# A minibinder for a DUF1572 family protein

The target is a DUF1572 family protein from Bacteroidota.

Target sequence: MNSDFTTILGNGINSIITELQQYENETDIWNIEGEIKNSAGNLAFHLTGSINYFIGAVMANNGYVRNRDAEFSDKNISREKMISELNTTKTMMEEFISKQDADFYNAIFPLQTFGENRSNHYALMIIAVHLNYHLGQINYHRRLIGK

Starting minibinder: SSSDDSPFTEEEYERLLRIILAQQQGKGDLIDVLAEVFGFDPDDPKDYPLLVKLKDEMKAFFSGEFESVEEILRALRRILAER

The predicted pose of the binder on its target:
């Protein structure tokens, strides 16, 4: 179970990094055109915030303080810094999950964000699906706006 | 009653994650992955059209065409209900 989640979340983060690296002009990462609501930069920042909050702050009690508004309002963060933050987030996630046992997965996730009385296992599944959902949006943004 | 308001089950999320993991690992035939995940027979003329619908929804999901996770989960639920 640990390796399933570190694999799916780790591969997802690596895929985001690969998408960001494929923009010919790194400023396009932050562009918003037409009817799209979020840039790839904001989505990537949102995913680091989401994973650090739900896994870091809530499950691991590591003291991470989330600023969700900044995830959608900040822009023009360098590609190098974005990739550094994604790798730091991946390392935190892998280090925490690799240490868990069955009691962790069966324990109740302490927030009702994902429904009442849901297990940490259920919460991790939602976190993994949410990452891959936004990865699809980042890929679409790159194909439409980036080169 | 309102089936769209039903909570999504652990099994619904597990199926979606198995498909996502297969895509990450470069599995070649999405129809065969979907057949395994949903327990469908790709040679059964009743199942094959449903597998095509599932494939189309998953391609849209991977391509960023859904507006929420709930939309893909409801689409998969709807297609399963046709069986």

All structures and effects on binding here are computed, not measured, and reflect how a prediction model judges the interface.

## Helix 1 and helix 3

With Q24→E in the binder, affinity for the target will probably fall sharply. Q24, on helix 1, hydrogen-bonds to the backbone of target I8 and rests against I8 and N11, whereas the variant cannot be placed reliably. Glutamate has a similar shape but adds a charge and lacks the amide's hydrogen-bond donor, which may be what this spot needs.

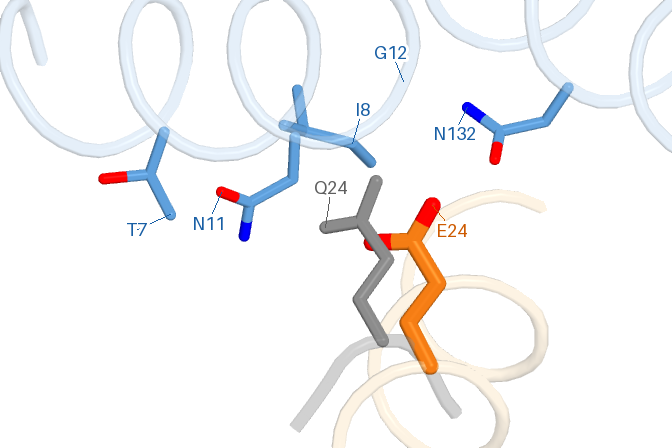
Q24→E near target I8, N11 and N132, with the old side chain in gray, the new one in orange and target residues in blue. Dashes in these pictures mark polar contacts in a single prediction; the text goes by what most predictions agree on, which may be fewer bonds.

The F62→M variant is predicted to bind less tightly than the best design so far. F62, on helix 3, only grazes target G136 and N139, and methionine grazes just G136. Neighboring binder F61 also loses contact with target N132, so the ring at 62 may matter by bracing its neighbor.

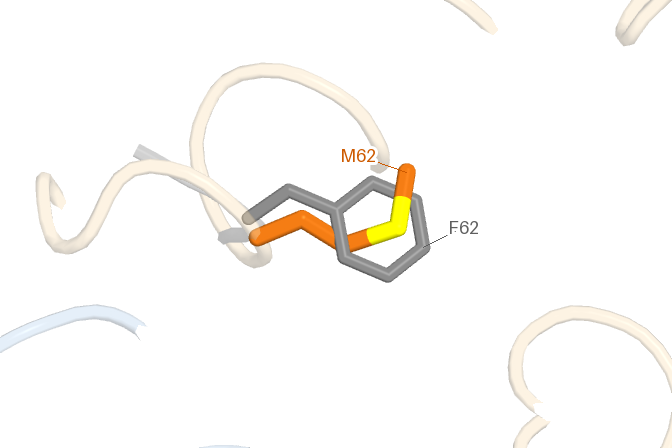
F62→M, with no target residue close enough to be drawn.

Introducing L16→S greatly lowers the binder's predicted affinity. L16, on helix 1, lies against target V129, and with serine no dependable binding mode emerges. A small polar side chain is probably a poor replacement in this hydrophobic contact.

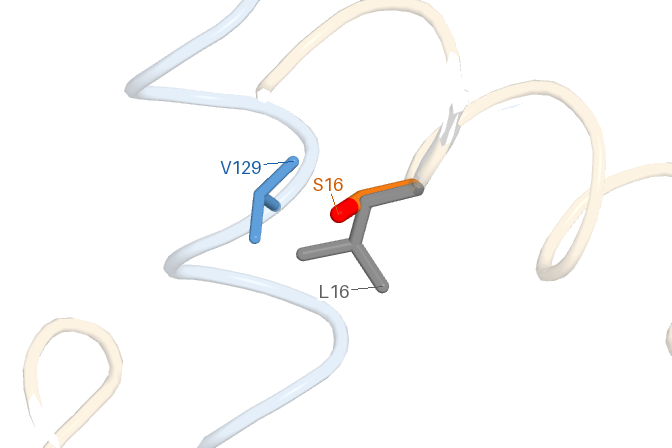
L16→S beside target V129.

All told, the Y13→F + F62→L variant is expected to bind far more weakly. Y13, on helix 1, covers target Y122, M125, I126 and V129, while F62 lies at the margin. The variant drops a hydroxyl and an aromatic ring together, and its position on the target is too uncertain to show which loss matters.

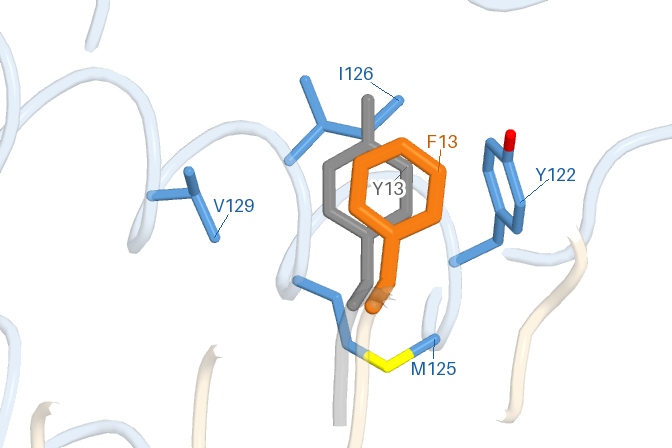
Y13→F among target Y122, M125, I126 and V129.

Carrying L16→F + L17→M, the binder is predicted to bind much worse than the best design so far. Both leucines touch target V129, and L17 also reaches I8, M125 and A128. The replacements are hydrophobic, yet no convincing complex forms in the model. Shape may therefore count as well as greasiness, though neither change can be singled out.

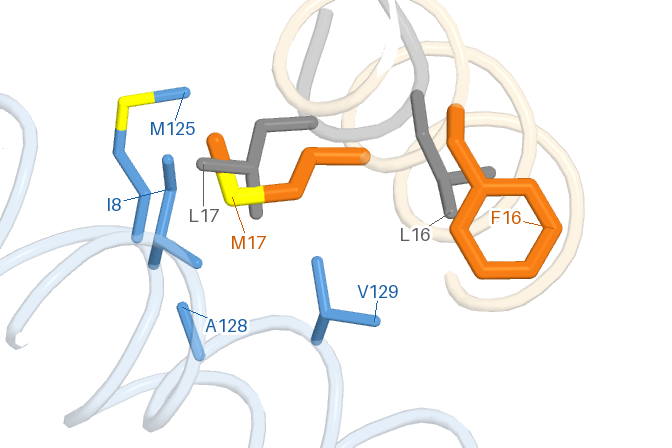
L16→F + L17→M near target I8, M125, A128 and V129.

On a quick look at the prediction, L17→E seems to hurt binding badly. Leucine's contacts with target I8, M125, A128 and V129 give way to an uncertain placement. The likely reason is that burying a carboxylate there strips away its water without offering a polar partner.

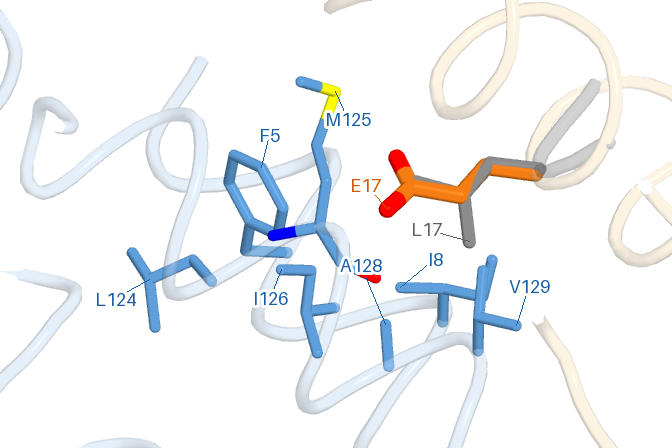
L17→E laid onto the earlier design's pose, near target I8, M125, A128 and V129.

In the event of I20→V, affinity will probably decrease. At this helix 1 position, both residues touch target I8 and N132, so the contacts alone do not explain the result. Valine is one carbon shorter and may fill the space less snugly.

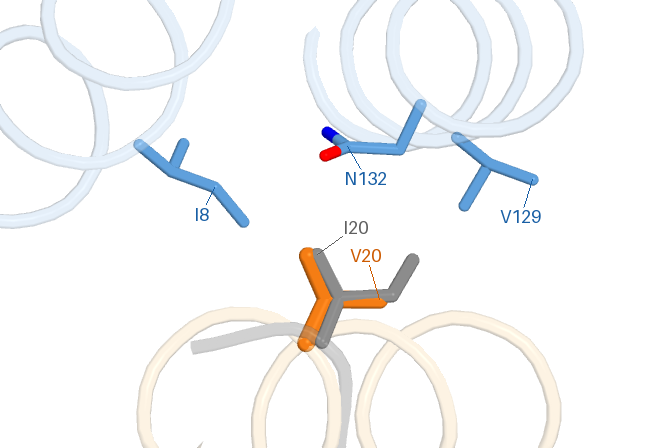
I20→V near target I8, V129 and N132.

## The loops and the face of helix 1

The G64→A + E67→Q variant is modelled as binding far less tightly than the best design so far. In the loop after helix 3, G64 brushes target G136, Q137 and Y140, and E67 hydrogen-bonds through its backbone to target Y133. The variant finds no reliable position. Glutamine could in principle keep a backbone bond, and glycine permits turns that alanine resists, but the cause remains unassigned.

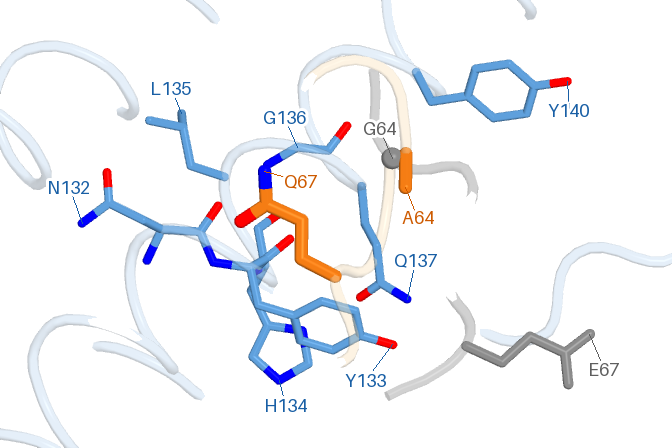
G64→A + E67→Q laid onto the earlier design's pose, near target Y133, G136, Q137 and Y140.

Introducing F8→L lowers predicted affinity. F8, in the loop before helix 1, makes a backbone hydrogen bond to target Y122, while leucine holds no lasting contact. Binder E10 gains contact with Y122, but binder Y13 loses target M125. The phenyl ring may help position this stretch, even though its bond to the target uses the backbone.

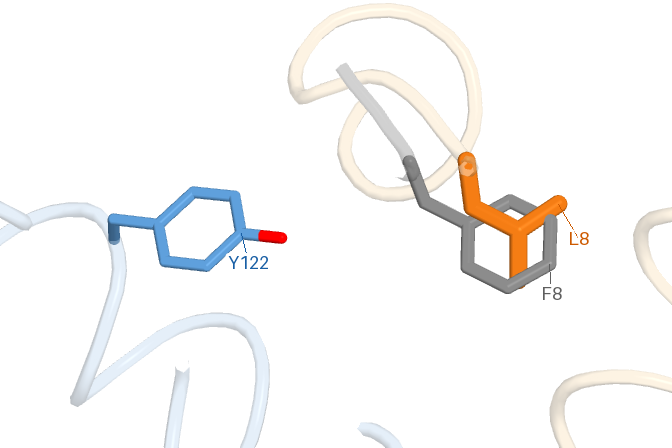
F8→L beside target Y122.

Overall, the E10→Y + Y13→F variant is computed to bind much more weakly. On helix 1, E10 hydrogen-bonds to target H121 and touches M125. Tyrosine instead bonds to target S119 and lies against H121, Y122 and M125, while F13 keeps the partners of Y13. The contacts do not account for the drop. Both variants containing Y13→F fare badly, but neither tests it alone.

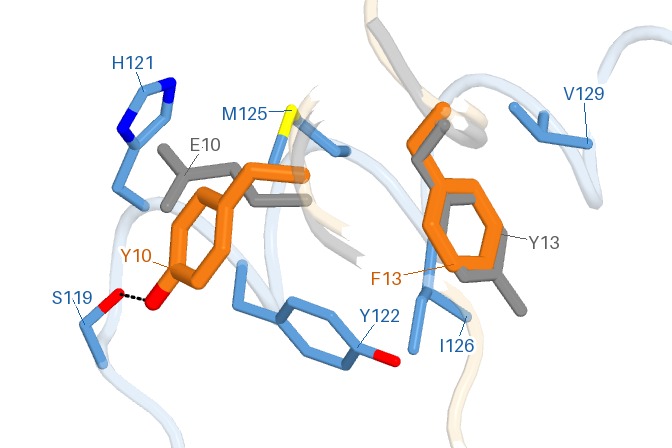
E10→Y + Y13→F near target S119, H121, Y122, M125, I126 and V129.

With L17→F + G64→N, the binder is expected to bind far worse than the best design so far. F17 reaches target D4 and F5 but gives up V129, and N64 presses against target G136, Q137 and Y140. Binder Y13 also loses V129, and binder Q24 leaves N11 and trades its bond with the I8 backbone for one with target N132. Binder E10 and L21 gain contacts, but the added bulk seems to shift helix 1 off its original seat.

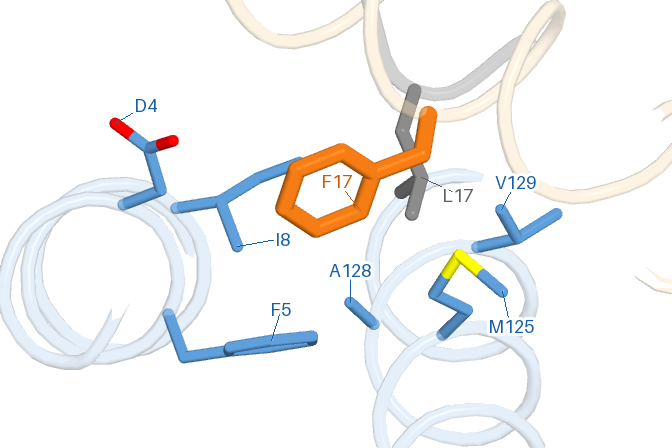
L17→F near target D4, F5, I8, M125, A128 and V129.

## Helix 3, helix 4 and the start of helix 1

Judging by the prediction, S63→R seems to help binding. S63, at the end of helix 3, makes a backbone hydrogen bond to target R143. Arginine keeps that bond and also lays its side chain against R143. Like charges repel, but arginines can stack their flat ends in water, and the added contact may outweigh the repulsion. This variant becomes the best design so far, and the change carries forward.

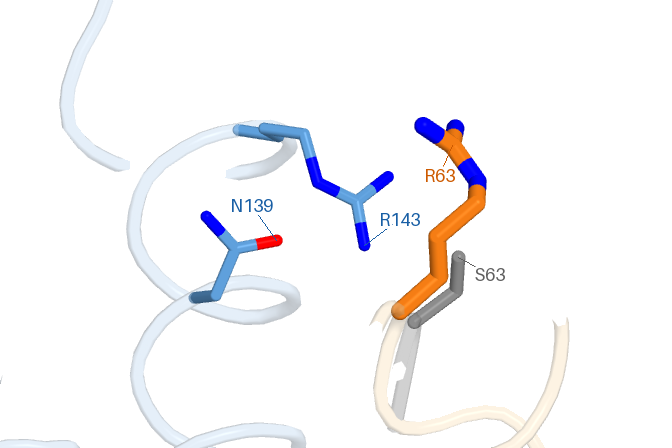
S63→R near target N139 and R143.

Given F8→I + R63→P, affinity will probably drop steeply. The backbones at binder positions 8 and 63 bond to target Y122 and R143 respectively, and the variant has no trustworthy placement. Proline can distort a helix end, and isoleucine removes the ring at 8, so either could be responsible.

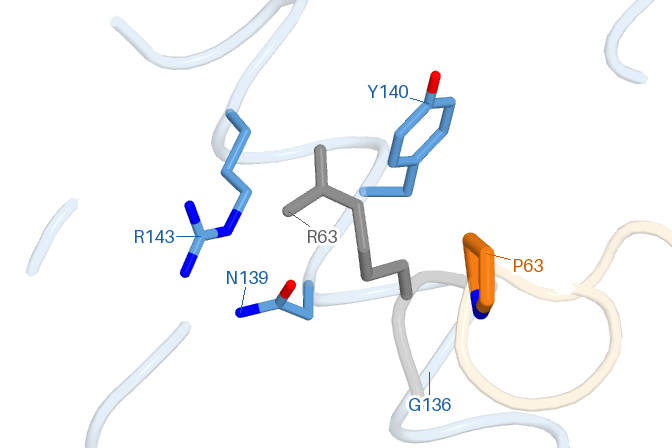
R63→P near target G136, N139, Y140 and R143.

The E10→A + V69→P variant is predicted to bind more tightly than the best design so far. In the S63→R design, E10 rests on target Y122 and M125 without its earlier bond to H121, and alanine merely skims them. On helix 4, V69 touches target V129 and Y133, while proline keeps only Y133. These lighter contacts do not explain the gain. Alanine favors helices and proline often suits a helix's first turn, so either may steady the binder. Both changes carry forward into the new best design so far.

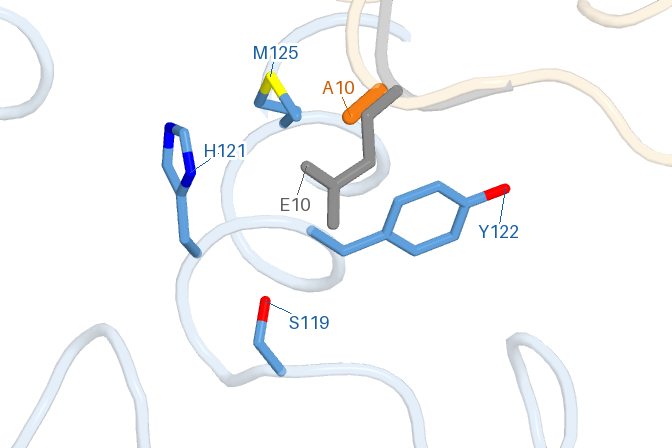
E10→A near target S119, H121, Y122 and M125.

Introducing P69→Y leaves predicted affinity about where it was. Tyrosine keeps proline's contact with target Y133 and adds I126 and V129, while binder E14 regains contact with target M125. The extra surface brings no clear benefit, suggesting that this position accepts quite different shapes. Proline stays.

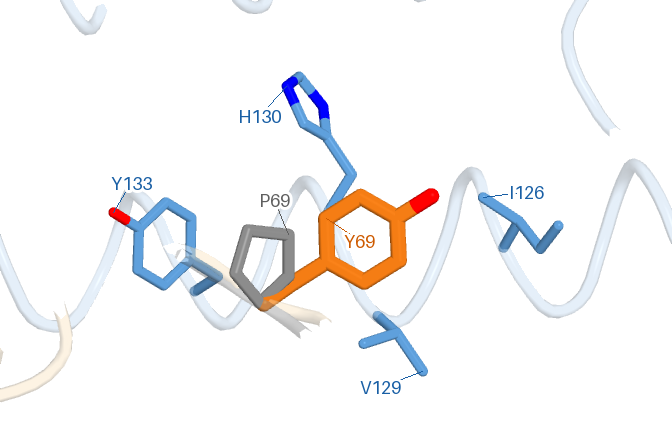
P69→Y near target I126, V129, H130 and Y133.

## Hydrophobic side chains around target Y122, V129 and Y133

Taken together, F8→E + L16→K is expected to weaken binding greatly. Where F8 bonds to target Y122 and L16 leans on target V129, the variant yields no credible arrangement. Both changes swap a hydrophobic side chain for a charged one. Each position has already proved sensitive alone in the predictions, so both may contribute.

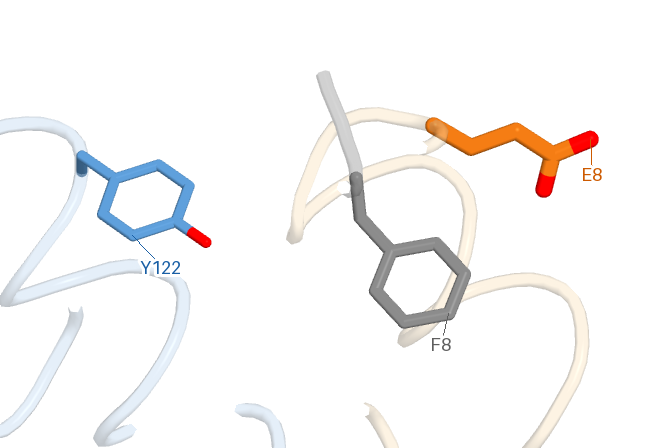
F8→E beside target Y122.

Carrying Y13→I + G64→N, the binder is modelled as binding much worse than the best design so far. I13 keeps target Y122, M125 and I126 but misses V129, and N64 leans on target G136 and Q137. Binder E14 and P69 pick up target M125 and V129 respectively, while binder Q24 loses I8 and N11 altogether. Both variants containing G64→N break the Q24 bond to the I8 backbone, which hints that crowding at 64 tilts the binder, although each also alters helix 1.

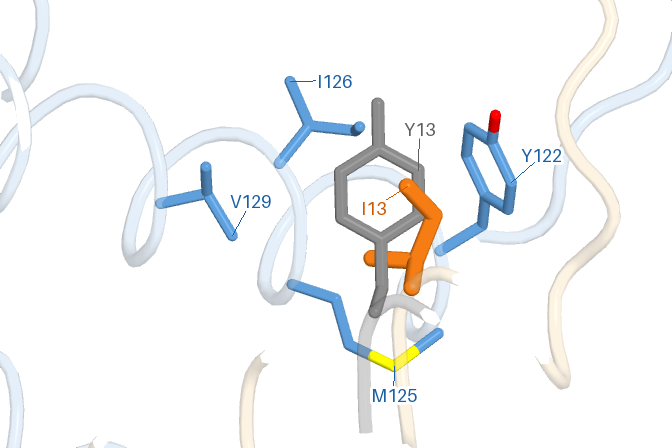
Y13→I among target Y122, M125, I126 and V129.

In the prediction, Y13→W seems to hurt binding. Tryptophan retains tyrosine's contacts with target Y122, M125, I126 and V129 and adds a hydrogen bond to Y122. Nothing there explains the decline, though the larger ring may fit less comfortably.

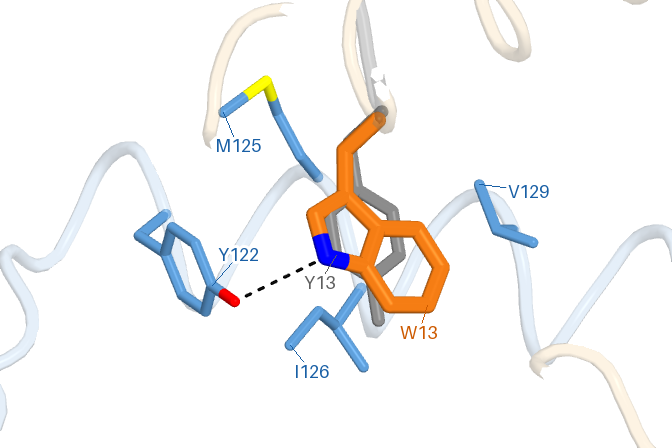
Y13→W among target Y122, M125, I126 and V129.

With F61→L, affinity will probably decrease. F61, on helix 3, lies against target N132 and Y133, while leucine keeps only Y133. A new backbone-to-backbone hydrogen bond between binder G64 and target G136 does not make up the difference. F62→M also costs F61 its contact with N132, supporting the idea that this contact is useful.

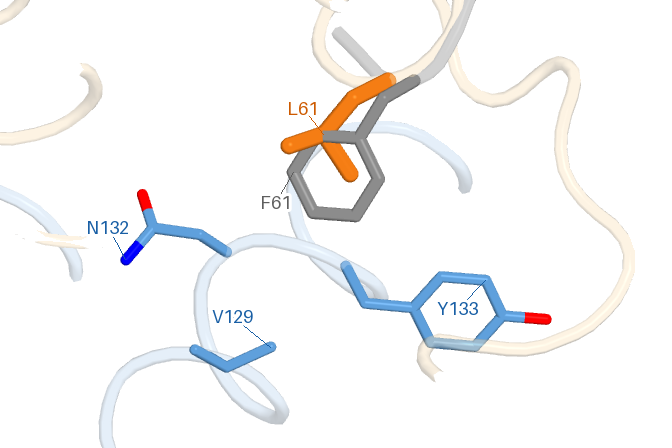
F61→L near target V129, N132 and Y133.

## The whole interface

The best design overall carries E10→A + S63→R + V69→P. It is predicted to bind far better than the starting design, and its interface is modelled with confidence.

Final sequence: SSSDDSPFTAEEYERLLRIILAQQQGKGDLIDVLAEVFGFDPDDPKDYPLLVKLKDEMKAFFRGEFESPEEILRALRRILAER

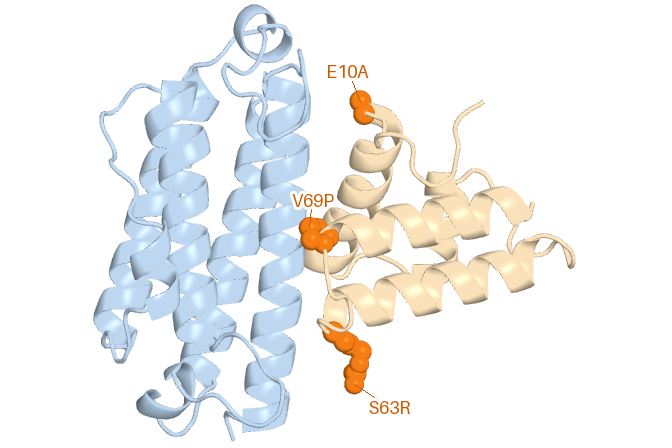
The final complex, with the target in pale blue, the binder in pale orange and the side chains changed by E10→A + S63→R + V69→P as orange spheres.

The predictions favor a closely fitted hydrophobic face on helix 1, laid across target I8, Y122, M125, I126, A128 and V129. In the binder, that means tyrosine at 13, leucines at 16 and 17, and isoleucine at 20. They also favor phenylalanine at 8, near target Y122, and a neutral glutamine at 24 to bond with the backbone of target I8.

On the other side, they favor phenylalanine at binder position 61 against target N132 and Y133, another at 62 beside it, and arginine at 63 by target R143. The backbone of binder residues 66 to 68 holds target Y133, and glycine is the safest choice at 64, although it is never changed alone. Alanine at 10 and proline at 69 are favored as a pair, with tyrosine about equally acceptable at 69.

The predictions argue against polar or charged residues at binder positions 16 and 17, a negative charge at 24, a shorter side chain at 20, and removing the rings at 8, 61 or 62. They also discourage adding bulk just to gain contacts, since larger side chains at 13 and 69 touch the target in new ways without improving predicted binding.